Designing a minibinder against a molybdate-binding protein

The target is the substrate-binding protein of a molybdate ABC transporter from Alphaproteobacteria.

Target sequence: MLDRIGRWCAALALLLGLGLSCQAAWAAGPTVLAAASLRESMNAAADAWAAKGHARPVISFAGSSALARQIEAGAPADIFVSADERWMDYLQARKLIRTATRRSFLANDIVLIAPKASPVKLAIKPGFPLARTLGSRRLAMADTNAVPAGRYGKEALQKLGVWNSVSGKIASAENVRVALAFVSRDETPLGVVYATDAKADPGVRVVGTFPRSTHTPISYPVALTARAANREAEAFRTFLISSRGKAVFARFGFRTN

Starting minibinder, 63 residues: MKREKYKVYFLPKDKPPIYLGEKEVEFKGNEAIIYNVGSQGPVWVVPRNLFNKFFKLEKVKRR

Co-folded model of the target and the binder:
Amino acid sequence: MLDRIGRWCAALALLLGLGLSCQAAWAAGPTVLAAASLRESMNAAADAWAAKGHARPVISFAGSSALARQIEAGAPADIFVSADERWMDYLQARKLIRTATRRSFLANDIVLIAPKASPVKLAIKPGFPLARTLGSRRLAMADTNAVPAGRYGKEALQKLGVWNSVSGKIASAENVRVALAFVSRDETPLGVVYATDAKADPGVRVVGTFPRSTHTPISYPVALTARAANREAEAFRTFLISSRGKAVFARFGFRTN
Amino acid sequence: MKREKYKVYFLPKDKPPIYLGEKEVEFKGNEAIIYNVGSQGPVWVVPRNLFNKFFKLEKVKRR
């Protein structure tokens, strides 16, 4: 009688131990910190990866500057995707990425946008009347000191000779999607965002595209963080830069390398 | 659906929390969205199942 009870208890303990091991095998997919402009495309890439039978990557979006500082502060992330090379360089210089995994795989354009219903017309060329068109109102831009879209936009406006006339008229935003929302909700008459941001929001229209010669080429690097721990992190990074992964981003208007 | 105001902290691994200021937070479907107070655009979009791994919230008394 007691021996049968003892064997049942041992079998139950063994089953509980096996059950706990099986639960550990269902851990979440890699944690990805991605630039705000990638919200739709990166989620589509994660869905495509999951449809192949992988654990779905878990993705947080913010400005590349904020993401880089969070990784420096010890954010539990496996993968970083920046909207510029500068913030990836920042982490690389601090040995916070695995340099061998770094790959630049996307490009974009900077555009001038207006609310969808706005009739405004401007040709983007040297000296164009941006300040006059704004009047007393402001130009939505991501922070022009730290945020990639803001820096690219400032470079373009400087090259075209109009930055000084508008530098006091900036409605500054923490990331490009906050800048997009200012325009989409008619809080500002104009804004500077990526072409892909404009495509993602039916509340805006493109007034004009800044010539690529007016700014540093827009480049999106991806890398594993130095503290990456998820076993599928490298495989997901490889998928993103593969022809199949790049095709997902191309559907959202990114150019691929 | 209603955005609530919180004191928001970032939670670094193996370090004390970092205060990010007062923000508005909305839980919408499978996402948590962080806004600056009075802002119309999302500052941070975080999956709900990851949110407590990155952030801690404290309620702010209303005036």
């Amino acid at each position: 009688m007691l021996d049968r009870i003892g064997r049942w208890c041992a079998a139950l303990a063994l089953l509980l131990g096996l059950g706990l091991s099986c639960q550990a095998a269902w851990a979440a997919g890699p944690t990805v910190l991605a630039a705000a402009s990638l919200r739709e495309s990166m989620n589509a890439a994660a869905d495509a990866w999951a449809a192949k039978g992988h654990a779905r990557p878990v993705i947080s979006f913010a400005g590349s500057s904020a993401l880089a500082r969070q990784i420096e502060a010890g954010a539990p992330a496996d993968i970083f995707v920046s909207a510029d090379e500068r913030w990836m360089d920042y982490l690389q210089a601090r040995k916070l990425i695995r340099t061998a995994t770094r790959r630049s795989f996307l490009a974009n354009d900077i555009v001038l946008i207006a609310p969808k219903a706005s009739p405004v017309k401007l040709a983007i060329k040297p000296g164009f009347p941006l300040a006059r068109t704004l009047g007393s109102r402001r130009l939505a831009m991501a922070d022009t000191n730290a945020v990639p879209a803001g820096r690219y936009g400032k470079e373009a406006l400087q090259k075209l000779g109009v930055w000084n006339s508008v530098s006091g008229k900036i409605a500054s935003a923490e990331n490009v999607r906050v800048a997009l929302a200012f325009v989409s909700r008619d809080e500002t008459p104009l804004g500077v965002v990526y072409a892909t941001d404009a495509k993602a929001d039916p509340g805006v229209r493109v007034v004009g595209t800044f010539p690529r010669s007016t700014h540093t080429p827009i480049s999106y690097p991806v890398a594993l963080t130095a503290r990456a721990a998820n076993r599928e992190a490298e495989a997901f990074r490889t998928f993103l830069i593969s022809s199949r992964g790049k095709a997902v981003f191309a559907r959202f208007g990114f150019r691929t390398n | 659906m209603k955005r609530e105001k919180y004191k928001v902290y970032f939670l670094p691994k193996d370090k004390p929390p970092i205060y990010l200021g007062e923000k508005e937070v909305e839980f919408k479907g499978n996402e948590a969205i962080i806004y600056n107070v009075g802002s119309q655009g999302p500052v941070w979009v975080v999956p709900r199942n990851l949110f407590n791994k990155f952030f801690k919230l404290e309620k702010v008394k209303r005036r």

The site centres on a target strand running from Val58 to Ala62. Around it lie Thr31, Leu33 and Arg39, a largely nonpolar stretch from Ala66 to Pro76 that includes the polar Gln70, and a more charged region from Glu174 to Glu187. All structures and outcomes here are computed predictions, and none comes from an experiment.

The binder's fourth strand, Val43 to Pro47, lies along the target strand, with a backbone hydrogen bond between binder Val45 and target Phe61. The loop before it meets the charged region, and the helix after it covers nonpolar surface. Each trial makes one or more swaps in the current lead, the best design so far, and is compared with it.

Trial 1. What does V46I do in the binder's fourth strand?

Result: A large predicted loss. Val46 only grazes target Ser60, and with isoleucine there is no reliably modelled complex. That faint contact does not explain why one added carbon costs so much.

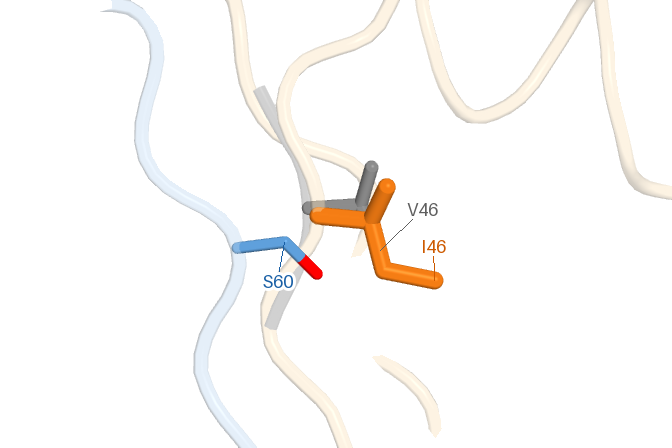
V46I beside target Ser60, with the old side chain gray, the new one orange and the target's residues blue. Here and below, any dashes link polar atoms that lie close in one sampled model; the text counts only contacts that most of the models share.

Trial 2. How does V46I/N49S fare, pairing that swap with one in the binder's helix?

Result: A predicted gain, and both swaps enter the current lead. Ile46 now rests against target Ser60, while Ser49, like the asparagine before it, just brushes target Val58. Elsewhere, binder Trp44 gains a hydrogen bond to Ser60, binder Pro12 meets target Ala73, and binder Lys13 nears the like-charged target Arg227. Only N49S separates this design from trial 1, so it matters alongside Ile46, though its contacts do not show why.

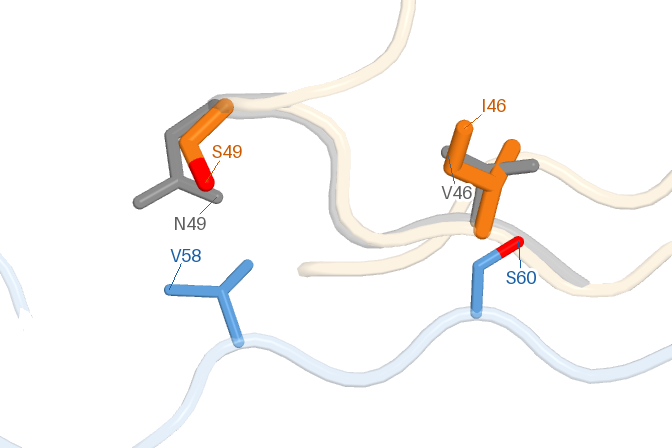
V46I/N49S with target Val58 and Ser60.

Trial 3. What comes of L50F in the helix?

Result: The predicted loss is large. Leu50 sits against target Thr31 and Val58, whereas the phenylalanine variant has no dependable placement. A rigid ring may be too bulky here, despite being hydrophobic too.

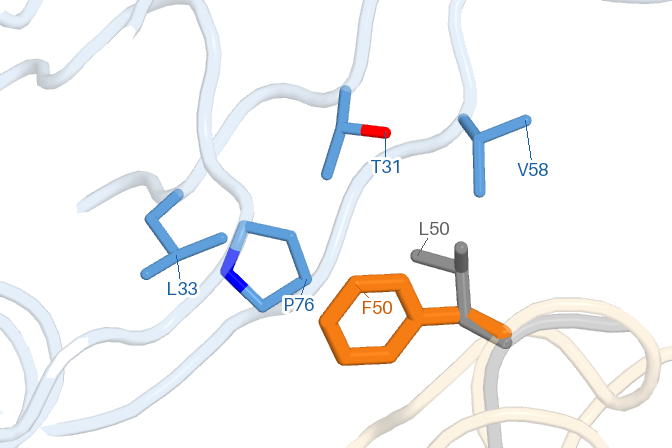
L50F among target Thr31, Leu33, Val58 and Pro76.

Trial 4. What about P42N, in the loop before the fourth strand?

Result: It brings a large predicted loss. The backbone of Pro42 hydrogen-bonds to target Asn175, and with asparagine the binder's position becomes uncertain. Proline's stiffness probably helps hold the loop in shape for that bond.

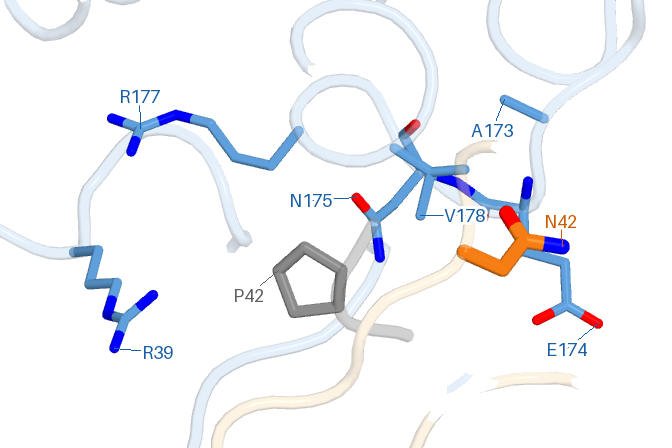
P42N laid onto the earlier design's pose, near target Glu174, Asn175 and Arg177.

Trial 5. How does I46N/K53N, in the strand and helix, compare?

Result: A large predicted loss. In the current lead, Ile46 leans on target Ser60 and Lys53 skims target Pro76, but the variant yields no convincing complex. Asparagine suits strands less well than isoleucine, which may contribute, although neither swap is tested alone.

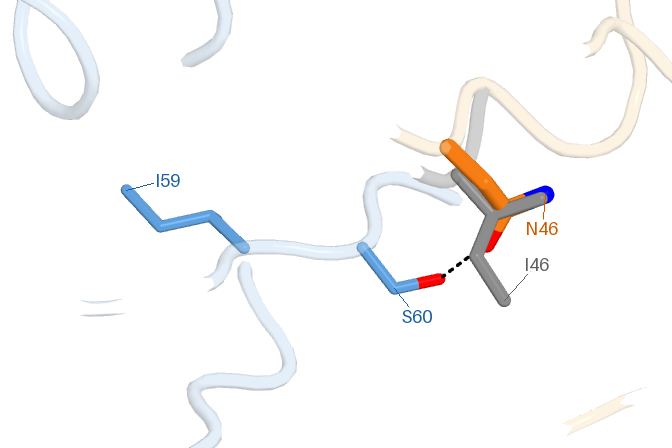
I46N beside target Ser60.

Trial 6. What follows from W44I/F54S, also in the strand and helix?

Result: The pair gives a heavy predicted loss. Trp44 hydrogen-bonds to target Ser60 and covers Ala62, Ala66, Leu67 and Gln70, while binder Phe54 lies against target Leu33, Ala75 and Pro76. Without the two aromatic side chains, the binder cannot be placed reliably. Lost packing is a likely cause, but the swaps' effects cannot be separated.

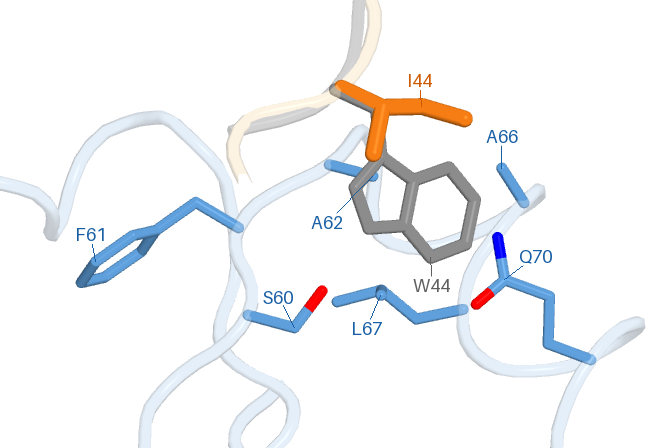
W44I with target Ser60, Ala62, Leu67 and Gln70.

Trial 7. What does P47V/L50K do where the strand meets the helix?

Result: Another large predicted loss. Pro47 lies along target Val58, Ile59 and Ser60, and binder Leu50 against target Thr31 and Val58. No clear binding arrangement survives the swaps. A charge in a mostly nonpolar contact could be responsible, as could losing proline's constraint on the backbone.

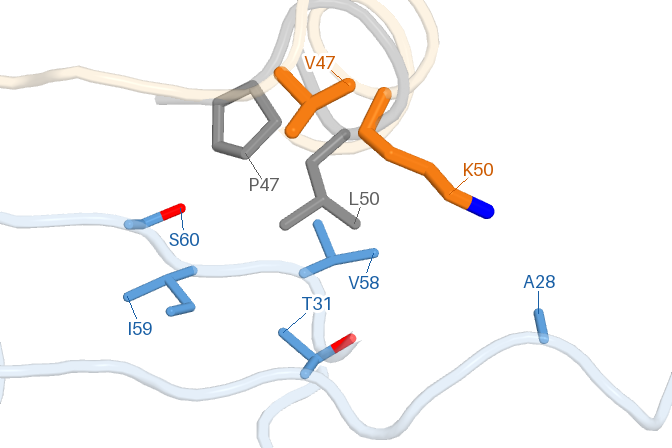
P47V/L50K with target Thr31, Val58, Ile59 and Ser60.

Trial 8. How does K23M/I46V fare, in the second and fourth strands?

Result: A predicted loss. Lys23 lightly touches target Glu174, whereas Met23 makes no steady contact, and binder Val46 barely reaches target Ser60. The binder also loses Trp44's hydrogen bond to Ser60 and Phe54's contact with target Ala75. In return, its Gln40 reaches target Glu187 and its Lys13 is no longer close to target Arg227. This partly reverses trial 2, suggesting that Ile46 helps seat the strand, though K23M may share the cost.

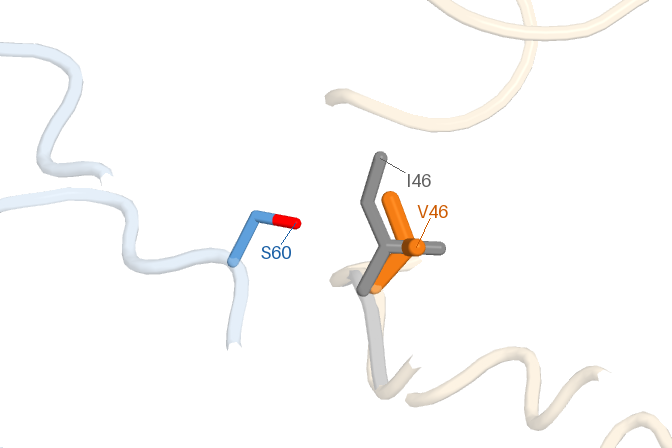
I46V beside target Ser60.

Trial 9. What happens with Q40W/W44L, in the loop and fourth strand?

Result: The predicted loss is steep. Gln40 rests on target Arg185 and binder Trp44 bonds to target Ser60, but the variant has no trustworthy fit. Leucine's side chain cannot make that hydrogen bond, and tryptophan may crowd the loop. Either could account for the outcome.

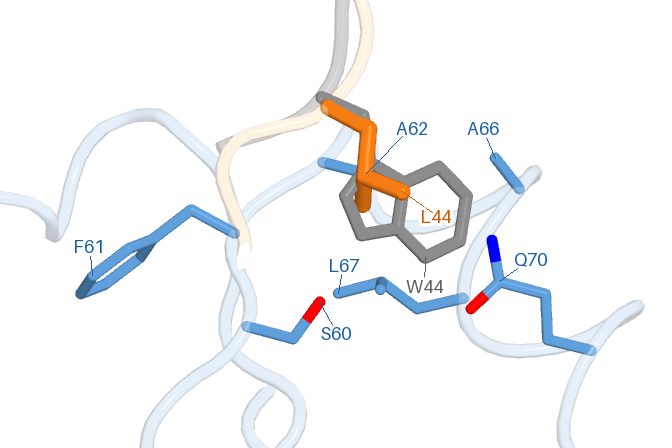
W44L with target Ser60, Ala62, Leu67 and Gln70.

Trial 10. What is the effect of G41S in that same loop?

Result: A large predicted loss. Gly41 lies just within reach of target Val178 and Ala181, and serine leaves the complex poorly defined. There may be no room for a side chain, or the turn may need backbone angles that favor glycine.

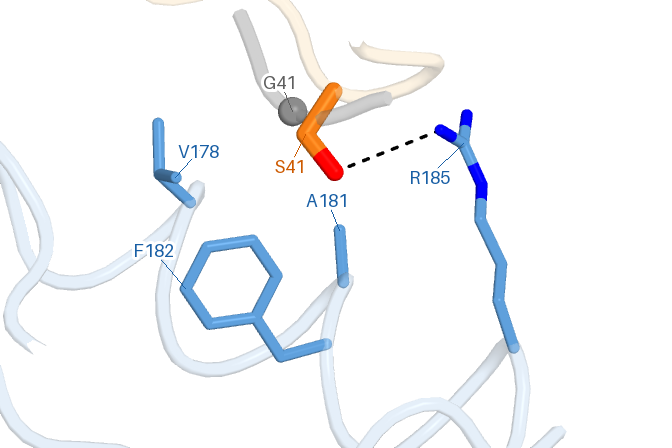
G41S facing target Val178, Ala181, Phe182 and Arg185.

Trial 11. What about K23P in the second strand?

Result: This too is a large predicted loss. Lys23 has only a glancing contact with target Glu174, yet the proline variant finds no settled position. Proline lacks the backbone NH used in strand pairing, so it may disrupt the binder's own sheet.

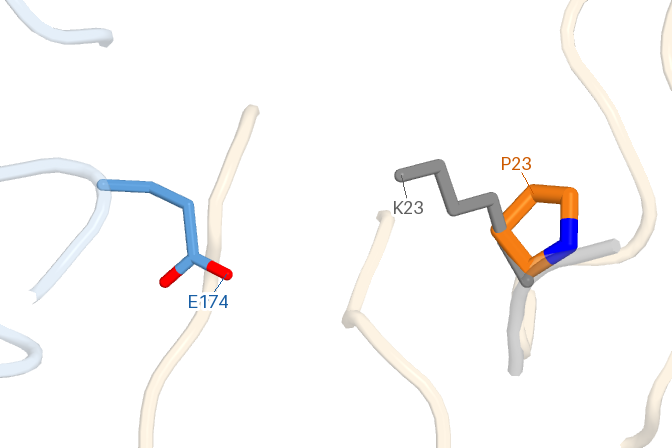
K23P near target Glu174.

Trial 12. How does P12Y/P42Y, in two binder loops, compare?

Result: It produces a large predicted loss. Pro12 contacts target Ala73 and binder Pro42 bonds to target Asn175, while the double tyrosine variant gives no credible complex. Added bulk and looser loops are plausible causes. The outcome agrees with trial 4 without isolating either swap.

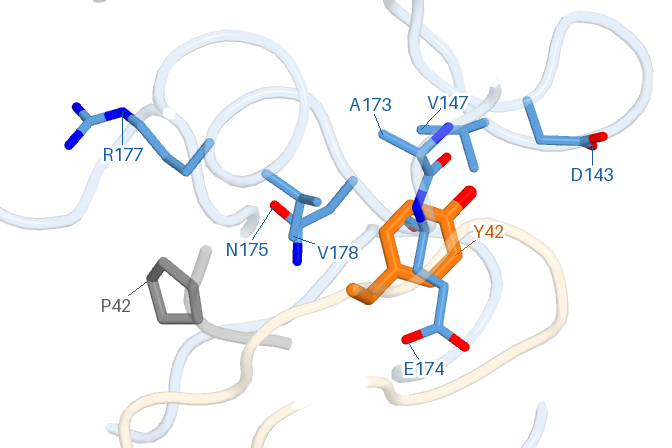
P42Y laid onto the earlier design's pose, near target Glu174, Asn175, Arg177 and Val178.

Trial 13. What does W44F do in the fourth strand?

Result: Predicted binding is essentially unchanged, and the current lead stays. Phe44 keeps contact with target Ala62, Leu67 and Gln70 but gives up Ala66 and the hydrogen bond to Ser60. A smaller ring apparently packs well enough to stand in for tryptophan.

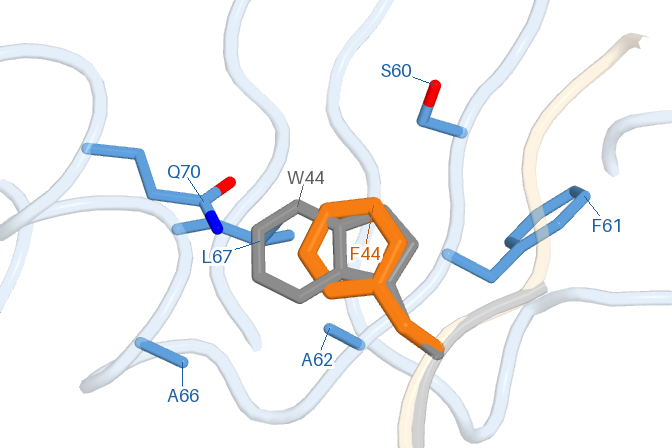
W44F with target Ser60, Ala62, Ala66, Leu67 and Gln70.

Trial 14. What comes of V43I/W44F, at neighboring strand positions?

Result: A predicted loss. Ile43 keeps valine's contact with target Glu174 and its backbone bond to Asn175, and binder Phe44 behaves as in trial 13. Since W44F alone is neutral, V43I is the likely cause, though the contacts offer no explanation.

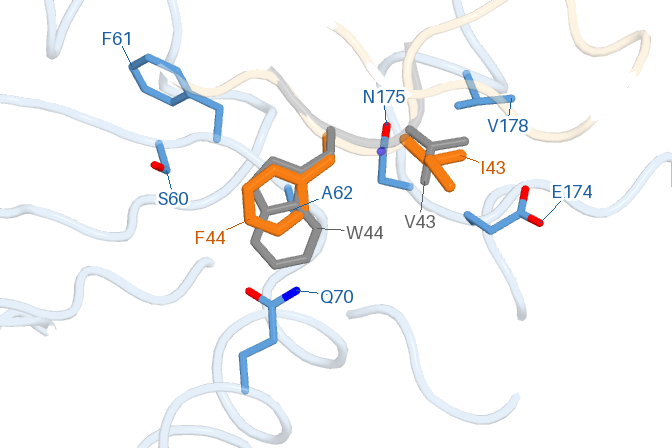
V43I/W44F with target Ser60, Ala62, Gln70, Glu174 and Asn175.

Trial 15. How does V43H fare on its own?

Result: It also gives a predicted loss. His43 still touches target Glu174, but the backbone bond to Asn175 disappears, and binder Pro12 loses its contact with target Ala73. Compact valine seems to seat this end of the strand better than either larger residue.

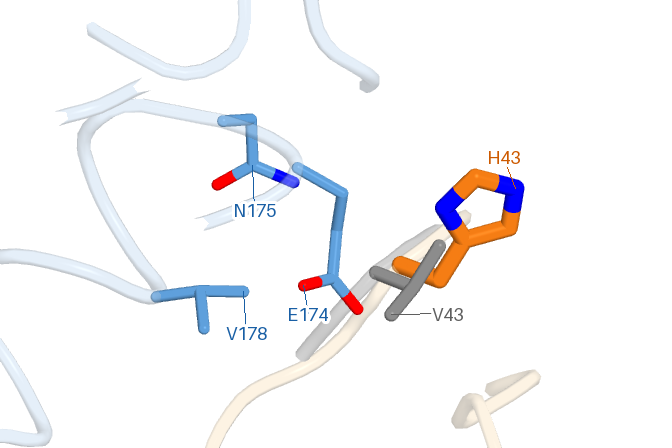
V43H with target Glu174, Asn175 and Val178.

Trial 16. What happens with Q40H in the loop?

Result: A predicted gain, so His40 joins the current lead. Both glutamine and histidine lie against target Arg185, and the contacts alone do not explain the difference. The flat histidine ring may sit more favorably against arginine while remaining able to hydrogen-bond.

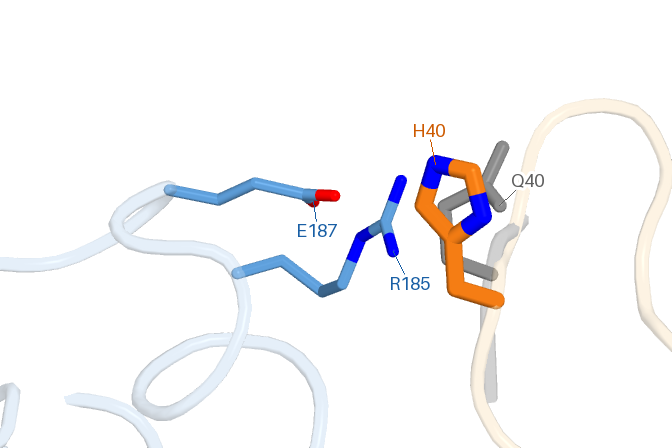
Q40H with target Arg185 and Glu187.

Trial 17. What is the effect of P12E, in the loop after the first strand?

Result: A large predicted loss. Glu12 touches target Ala73 just as proline does, so no missing contact accounts for it. The loop may become too flexible, or a charge may be costly beside this nonpolar surface.

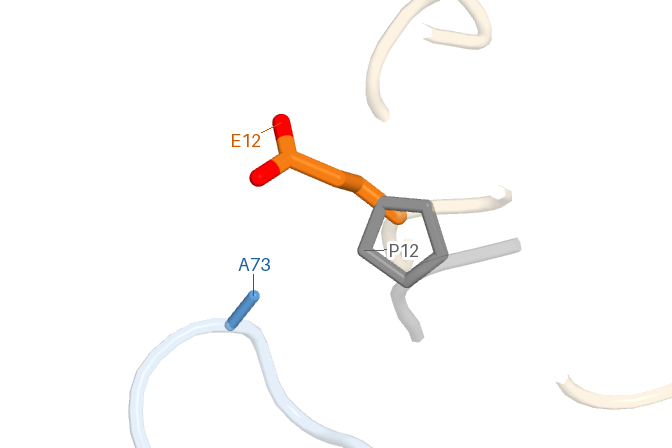
P12E beside target Ala73.

Trial 18. What does W44Q do in the fourth strand?

Result: The predicted gain is large, and Gln44 enters the current lead. It keeps a hydrogen bond to target Ser60 and contact with Ala62, gives up Ala66 and Leu67, and hydrogen-bonds to Gln70, which tryptophan only rests against. An amide can both donate and accept hydrogen bonds, and linking these polar partners appears to be worth more than broad aromatic coverage.

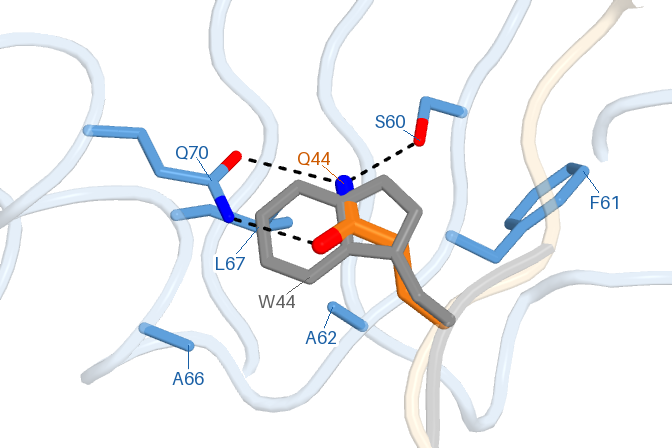
W44Q with target Ser60, Ala62, Ala66, Leu67 and Gln70.

The best design overall carries Q40H/W44Q/V46I/N49S. It shows a large predicted gain over the start, with a confidently modelled interface.

Final sequence: MKREKYKVYFLPKDKPPIYLGEKEVEFKGNEAIIYNVGSHGPVQVIPRSLFNKFFKLEKVKRR

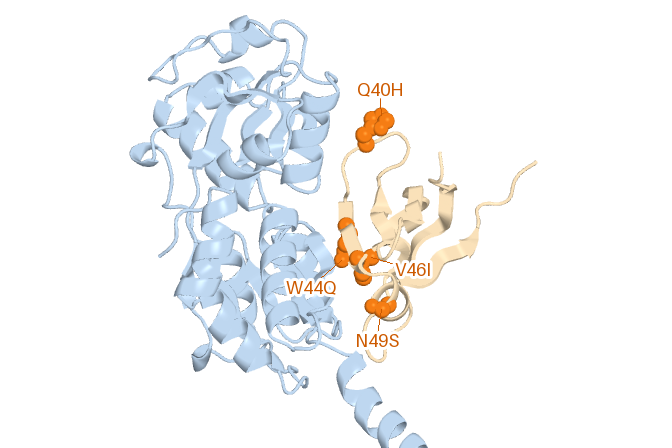
The whole final complex, with the target pale blue, the binder pale orange and the side chains that differ from the start as orange spheres.

What does this target want from a binder? The predictions favor a strand paired with the target's own, through the backbones of binder Val45 and target Phe61. Along that binder strand, they prefer compact Val43, a glutamine at 44 to link target Ser60 and Gln70, and isoleucine at 46 when accompanied by Ser49 in the helix. Binder Pro47, Leu50 and Phe54 supply nonpolar packing from target Val58 across to Leu33 and Pro76, while binder Phe10 and Pro12 cover target Ala73.

Around this core, the favored contacts are polar. In the final model, binder His40 hydrogen-bonds to target Arg185, and binder Lys23 and Glu31 form salt bridges with target Glu174 and Arg39, respectively. Within the binder, the predictions argue against enlarging Val43 or Leu50, putting proline at strand position 23, and replacing Pro12, Gly41 or Pro42, which probably shape the loops that meet the target.